Student: A phenylalanine sits on a strand of our target, the bacterial putative septation protein SpoVG, in a site otherwise rich in arginines. What suits such a surface?

The target is: MEITDIQFRHLNEEGRLRALVSVTFDRTFAVHDIKVIDGPERLFLAMPSRRMPDGRYRDIVHPVGSEMREKLEQAVLKEYRQTVESRNG

The starting antibody Fv is: VH: EVQLVESGGGLVQPGGSLRLSCAASGFTFFVYFMNWVRQAPGKGLEWVGQIGNFVHDGTTHYAESVKGRFTISRDDSKNSLYLQMNSLKTEDTAVYYCARLEYGSEYGMDYWGQGTTVTVSS VL: DIVMTQTPLSLSVTPGQPASISCKSSQSVLDDGGINLLNWVLQKPGQSPQRLIYEASNRASGVPDRFSGSGSGTDFTLKISRVEAEDVGVYYCMQGYNLDTFGQGTKLEIK

In silico complex, binder last:
Amino acid sequence: MEITDIQFRHLNEEGRLRALVSVTFDRTFAVHDIKVIDGPERLFLAMPSRRMPDGRYRDIVHPVGSEMREKLEQAVLKEYRQTVESRNG
Amino acid sequence: EVQLVESGGGLVQPGGSLRLSCAASGFTFFVYFMNWVRQAPGKGLEWVGQIGNFVHDGTTHYAESVKGRFTISRDDSKNSLYLQMNSLKTEDTAVYYCARLEYGSEYGMDYWGQGTTVTVSS
Amino acid sequence: DIVMTQTPLSLSVTPGQPASISCKSSQSVLDDGGINLLNWVLQKPGQSPQRLIYEASNRASGVPDRFSGSGSGTDFTLKISRVEAEDVGVYYCMQGYNLDTFGQGTKLEIK
Repeated sequence: MEITDIQFRHLNEEGRLRALVSVTFDRTFAVHDIKVIDGPERLFLAMPSRRMPDGRYRDIVHPVGSEMREKLEQAVLKEYRQTVESRNG
Repeated sequence: EVQLVESGGGLVQPGGSLRLSCAASGFTFFVYFMNWVRQAPGKGLEWVGQIGNFVHDGTTHYAESVKGRFTISRDDSKNSLYLQMNSLKTEDTAVYYCARLEYGSEYGMDYWGQGTTVTVSS
Repeated sequence: DIVMTQTPLSLSVTPGQPASISCKSSQSVLDDGGINLLNWVLQKPGQSPQRLIYEASNRASGVPDRFSGSGSGTDFTLKISRVEAEDVGVYYCMQGYNLDTFGQGTKLEIK
């Protein structure tokens, strides 16, 4: 499964939420509302989630396995950093 | 490798307090929901509660049997999960496990610690 | 609270024979997205629990394909196609739809 497009929306350089992201896989399947979050130690990705009837949150989509998780995160964060650097010169 | 190590168990009298810790390593702790699950001697598993990750501001949820007496907290800078147990009852005697939740509760608890034993008796 | 009821509570199986464990919930654990929030957990003797099945039918990483889960809504089944000695332990179902609650457990033994 290959990452074929990464599009940022609501790009911010400050605050906890740094961007909303749409990722397209194999040019045929897109996931929207992945978030770039400024975490305690580093930027990371949060998956789209829903609030369940018991008040807890559950991801509605996620990478299966650590290899896919790392691949997705590395690709999106690399693109985020490059996009931010381009704006700042 | 993923590791979860519980500590702080011991003997305490009814009405007493005890604080359990769970030290996490080998994964990015702050992205995971964390759970406490207990097992009374000779009995089955009982979910105690859950704390959300950094994205969800560490929101907590509890089983009715412990609500108001137990408090779950986490310190993401120390990769540590805590369970503060107050107003302890003999029914709280159990092995306490911490467990990591894979990306929300839909996928179950994927790694469990070895457990720490709490004994509440007079 | 959603009550999870397992049957049988104890099971003694000849090696190589199949085993089947039933789990019934007092309310549906099927969410709005069509996902059954039902897990199976194994606790081997003297060990911590380990995940076997999530979302009723998906095997966790490293779980042999002789384990399979099925069912929907309120009725769920864990099957072991050919029981091996390493499968001994206590099997729990757990719902995650409204908080988390475990079944009573089913002890699997080799006879």

Tutor: Every structure and binding effect here is computed rather than measured. Numbering runs sequentially along each chain; binder residues are marked heavy or light, and the rest are the target's. Your phenylalanine is Phe44, initially covered by heavy Phe30, Val31, Phe54 and Val55. Binder aspartates pair with Arg16, Arg50 and Arg56.

Student: Is heavy G52E likely to make the binder stickier?

Tutor: Yes, likely stickier. This CDR-H2 glycine has no lasting target contact, whereas glutamate rests against Tyr57 and hydrogen-bonds to its backbone, which probably explains the gain. Elsewhere, heavy Glu106 pairs with Arg58, while heavy Thr28 loses its bond to Arg42. This variant becomes the incumbent, the design we build on.

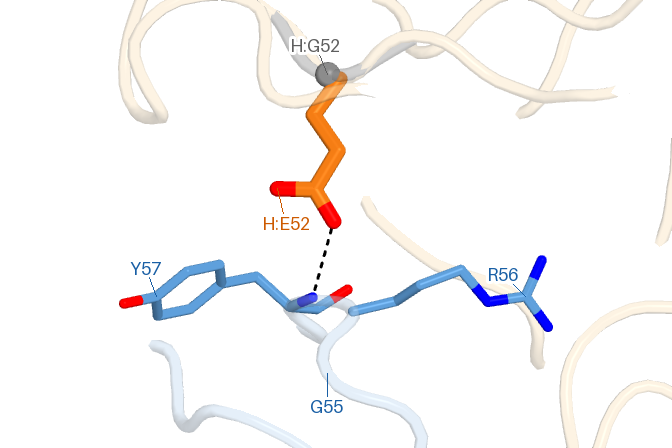
Heavy G52E near Arg56 and Tyr57, with the old side chain gray, the new orange and target residues blue. Each close-up shows one of several predicted models, with close polar atoms joined by dashes; the text goes by what most predictions agree on, which may be fewer bonds.

Student: Would adding heavy V31E improve our hit?

Tutor: Yes, a predicted improvement, and it carries forward. The CDR-H1 valine only grazes Phe44 in the incumbent. Glutamate lands near Glu73, a like charge, so its own contacts don't explain the gain. A new hydrogen bond from neighbouring heavy Tyr32 to Arg69 may contribute.

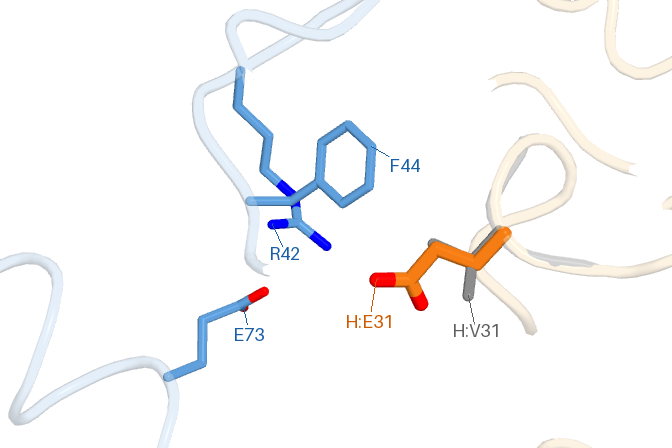
Heavy V31E with target Arg42, Phe44 and Glu73.

Student: Verdict on heavy T28D/Y103R with light L99G?

Tutor: Strongly detrimental, as modelled. Heavy Asp28 bridges to Arg42, which threonine hardly reaches, but approaches Glu41. Heavy Arg103 loses tyrosine's packing on Pro63 and puts positive charge beside Arg69. Light Gly99 keeps the backbone bonds to Asp54 and Arg56 but loses leucine's packing. Any of these could hurt.

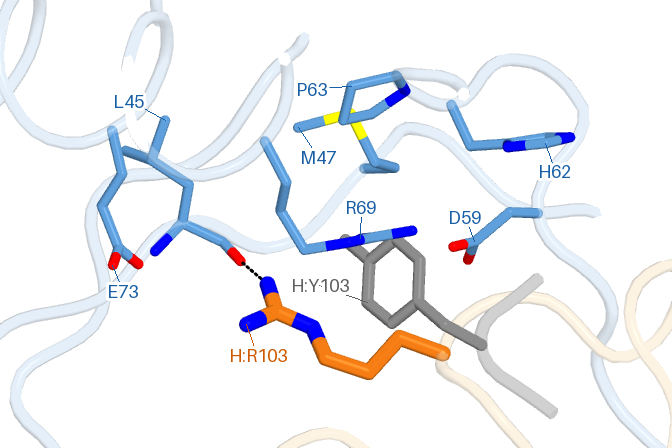
Heavy Y103R with target His62, Pro63 and Arg69.

Student: Is heavy H56L/Y107N with light D31R likely to be stickier?

Tutor: No, likely far less sticky. In the incumbent, heavy His56 lies against Tyr57, heavy Tyr107 against His62, and light Asp31 pairs with Arg58. The variant cannot be placed reliably, so its contacts are unknown. Removing rings and reversing a charge beside arginine are both plausible costs.

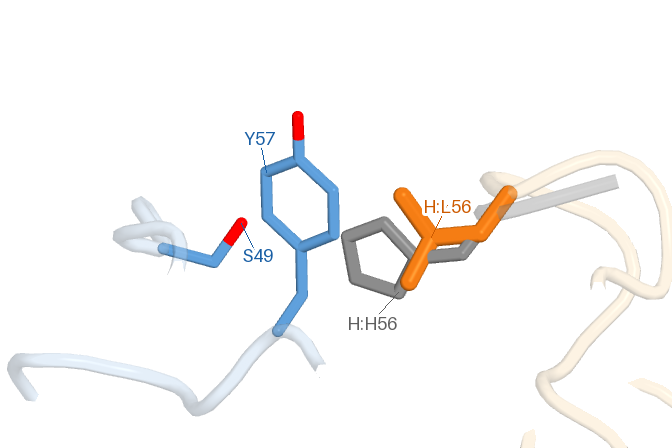
Heavy H56L with target Ser49 and Tyr57.

Student: Would heavy Q50V improve on the incumbent?

Tutor: No, a predicted setback. Glutamine and valine both merely brush Arg56. The damage may be indirect, since heavy Glu52 stops packing against Tyr57 and heavy Asp76, in the framework, leaves Pro40.

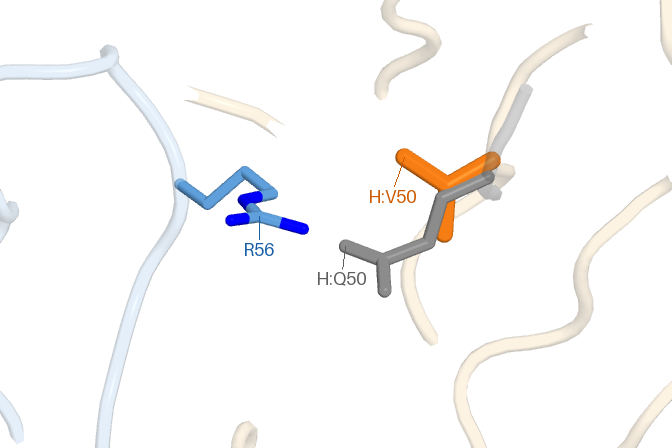
Heavy Q50V with target Arg56.

Student: Verdict on heavy E31W/H56T with light L99W?

Tutor: Predicted to be severely detrimental. The swaps replace the heavy glutamate near Glu73, the heavy histidine on Tyr57 and the light leucine against Asp54 and Arg56. Bulky tryptophans may not fit, but no dependable bound arrangement emerges, and no single swap can be blamed.

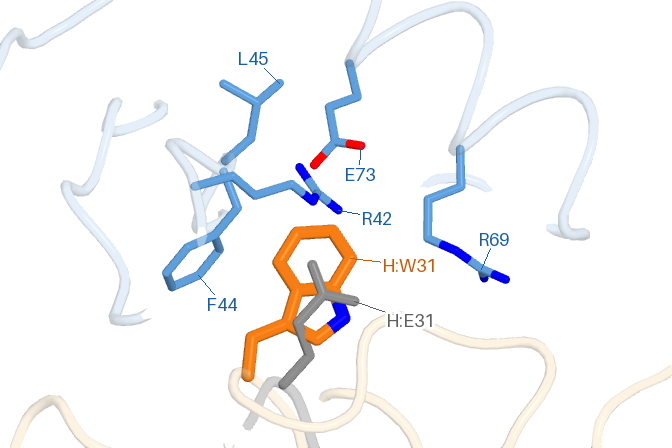
Heavy E31W with target Phe44, Arg69 and Glu73.

Student: Is heavy F30Y likely to make it stickier?

Tutor: No, likely less sticky. Tyrosine keeps phenylalanine's contacts with Pro40 and Phe44 and also reaches Glu41. Perhaps its hydroxyl gives up water without finding a hydrogen-bond partner. Touching more of the target need not help.

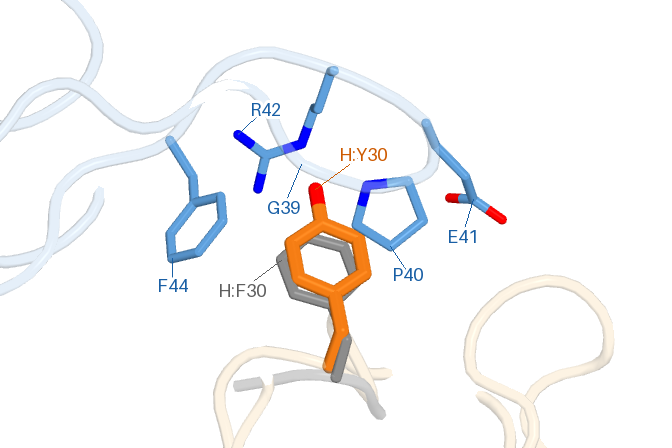
Heavy F30Y with target Pro40, Glu41 and Phe44.

Student: Would light D31E improve our hit?

Tutor: No, it's a lateral change in the predictions. The longer CDR-L1 acid pairs with Arg50 instead of Arg58, while light Asp32 loses its own bridge to Arg50. The charges seem simply to exchange partners, and the incumbent stays.

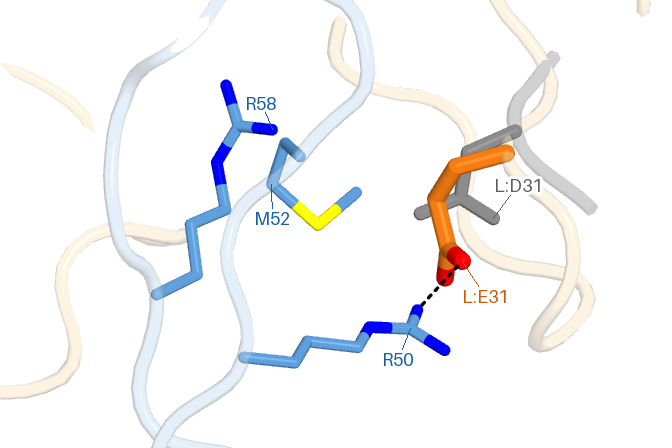
Light D31E with target Arg50 and Arg58.

Student: Verdict on light D100Y?

Tutor: Neutral, as computed. In CDR-L3, aspartate's salt bridge to Arg56 gives way to tyrosine's hydrogen bond and packing on the same residue. Aromatic rings can lie well against arginine, so the trade may be even. The swap isn't kept.

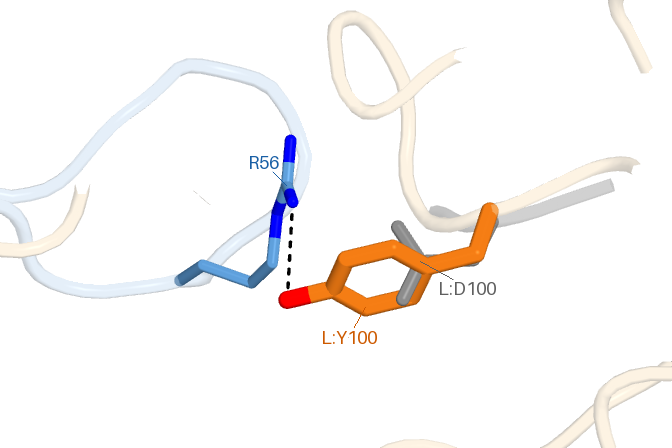
Light D100Y with target Arg56.

Student: Is heavy E52R likely to be stickier?

Tutor: No, likely much less sticky. Glutamate bonds to the Tyr57 backbone, whereas the arginine variant has no trustworthy placement. Arginine's side chain cannot accept that hydrogen bond, and its length and positive charge probably sit badly near Arg56.

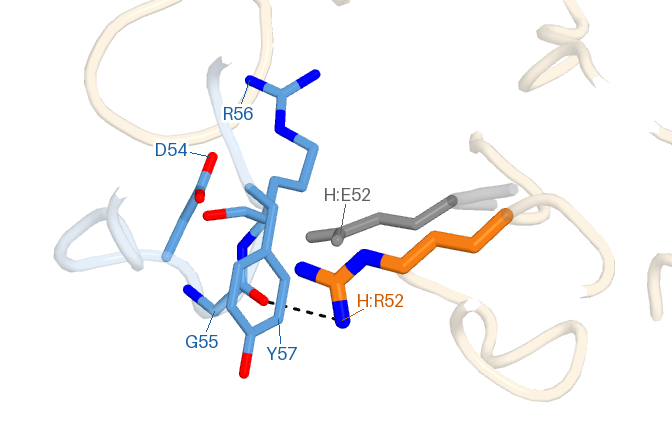
Heavy E52R with target Asp54, Arg56 and Tyr57.

Student: Would trading the incumbent for the heavy Y103S variant help?

Tutor: No, a modelled setback. This CDR-H3 tyrosine lies across Pro63 and the helix residue Arg69; serine contacts His62 instead. It seems too small to cover that surface, and a regained bridge from heavy Glu106 to Arg58 doesn't compensate.

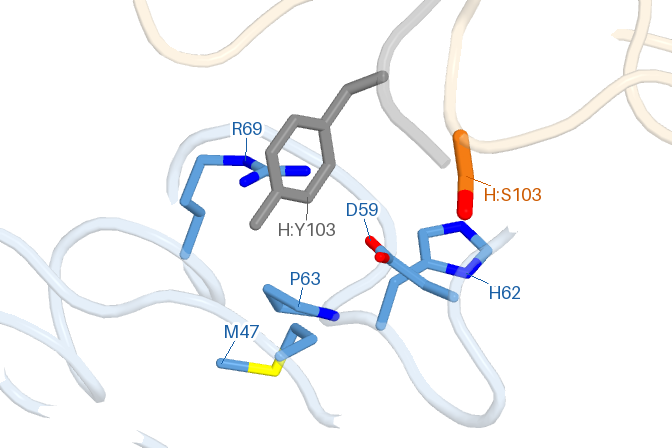
Heavy Y103S with target His62, Pro63 and Arg69.

Student: Verdict on heavy F54Y/V55E/S105G?

Tutor: Beneficial by prediction, making this the incumbent. Heavy Tyr54 keeps the ring against Arg16, Gly39, Pro40 and Phe44 and adds a hydrogen bond to the Asp38 backbone. Heavy Glu55 gives up valine's Phe44 contact, takes over packing on Ile37 and bridges to Lys35, though Asp59 is close. Heavy Ser105 skims Tyr57, Arg58 and Asp59; glycine skims only Arg58, while adjacent heavy Glu106 now bonds to His62. The added polar pairings plausibly help, but the credit can't be divided.

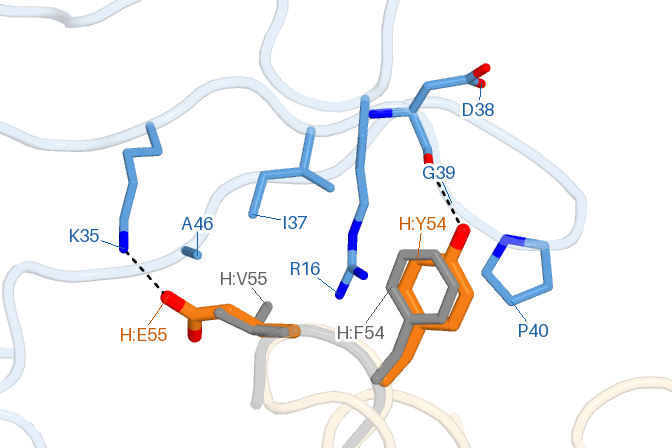
Heavy F54Y/V55E with target Arg16, Lys35, Ile37 and Asp38.

Student: Is heavy F30R likely to make the binder stickier?

Tutor: No, likely far less sticky. Phenylalanine covers Pro40 and Phe44, and with arginine the complex is too uncertain to read. Given the tyrosine result too, this patch appears to prefer a wholly nonpolar ring.

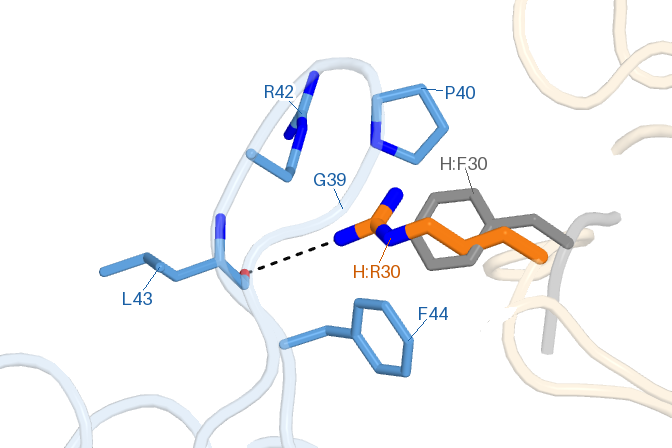
Heavy F30R with target Pro40, Arg42 and Phe44.

Student: Would heavy Y32A/D57G with light D32F improve our hit?

Tutor: No, a large predicted setback. Heavy Ala32 loses tyrosine's bond and packing with Arg69, and heavy Gly57 loses aspartate's bridge to Arg16. Light position 32 scarcely meets Arg50 either way. A bridge the incumbent now has between heavy Glu31 and Arg69 also disappears. Stripping partners from arginines is a likely cause, though these swaps aren't separated.

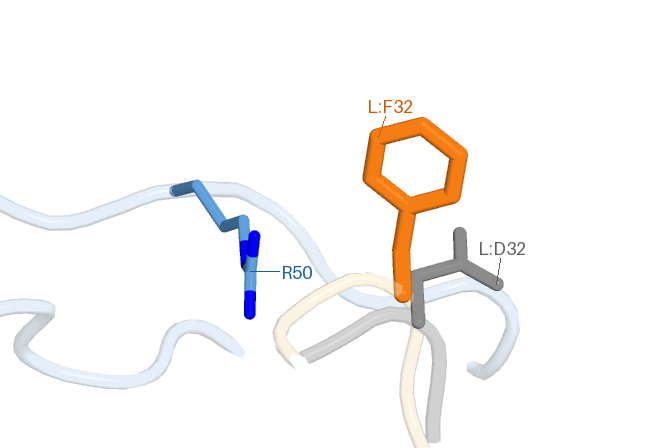
Light D32F with target Arg50.

Student: Verdict on light N98H?

Tutor: Expected to be neutral. Histidine settles against Asp54, which asparagine only grazes, but that extra loop contact seems to add little. The incumbent stands.

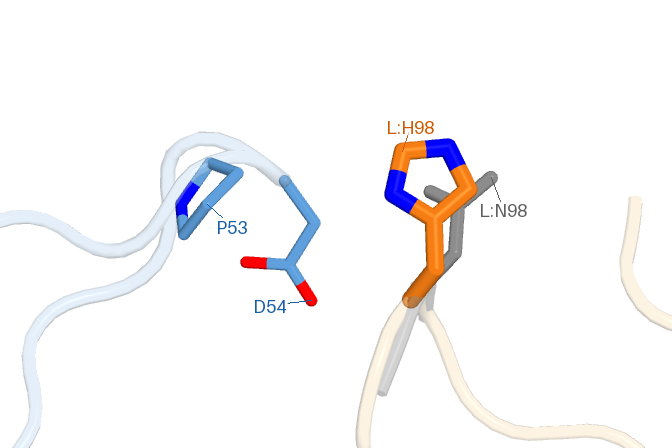
Light N98H with target Pro53 and Asp54.

Student: Is heavy Y54I/E55V/E106P likely to be stickier?

Tutor: No, likely less sticky. Heavy Ile54 loses the Asp38 bond and Gly39 contact. Heavy Val55 regains Phe44 but loses the Lys35 bridge and its backbone bond to Arg16. Heavy Pro106 leans on Arg58 instead of bonding to His62. Together, they suggest nonpolar packing doesn't replace these polar pairings.

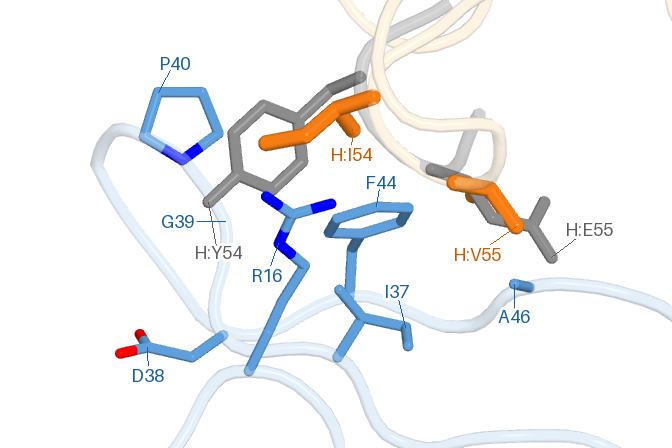
Heavy Y54I/E55V with target Arg16, Asp38 and Phe44.

Student: Which design comes out best overall?

Tutor: The one carrying heavy V31E/G52E/F54Y/V55E/S105G, with the light chain unchanged. It is predicted to bind far better than the start, with a confidently modelled interface.

Its sequence is: VH: EVQLVESGGGLVQPGGSLRLSCAASGFTFFEYFMNWVRQAPGKGLEWVGQIENYEHDGTTHYAESVKGRFTISRDDSKNSLYLQMNSLKTEDTAVYYCARLEYGGEYGMDYWGQGTTVTVSS VL: DIVMTQTPLSLSVTPGQPASISCKSSQSVLDDGGINLLNWVLQKPGQSPQRLIYEASNRASGVPDRFSGSGSGTDFTLKISRVEAEDVGVYYCMQGYNLDTFGQGTKLEIK

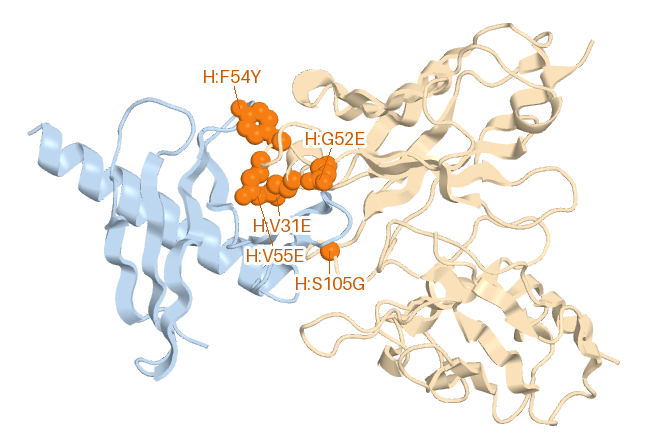
The whole final complex, with the target pale blue, the binder pale orange and side chains differing from the start as orange spheres.

Student: So what does this target want from a binder?

Tutor: The predictions favor aromatic packing surrounded by acids. Pro40 and Phe44 take phenylalanine at heavy 30 and tyrosine at heavy 54, whose hydroxyl has a backbone partner. Heavy Tyr32, Tyr103 and Tyr107 cover the His62, Pro63 and Arg69 region, while heavy Phe33 and His56 meet Tyr57.

Among the acids, heavy Glu31 pairs with Arg69, heavy Glu55 with Lys35, heavy Asp57 with Arg16 and light Asp31 with Arg58. Glutamate is also favored at heavy 52, although its Tyr57 bond is not evident in the final complex. Arg56 is held by light Leu99 and Asp100, with tyrosine tolerated in place of that aspartate.

The predictions argue against arginine at heavy 30 or 52, tyrosine at heavy 30, valine at heavy 50 and serine at heavy 103. Less directly, the combined swaps warn against removing the partners of the target's arginines or setting positive charge beside them.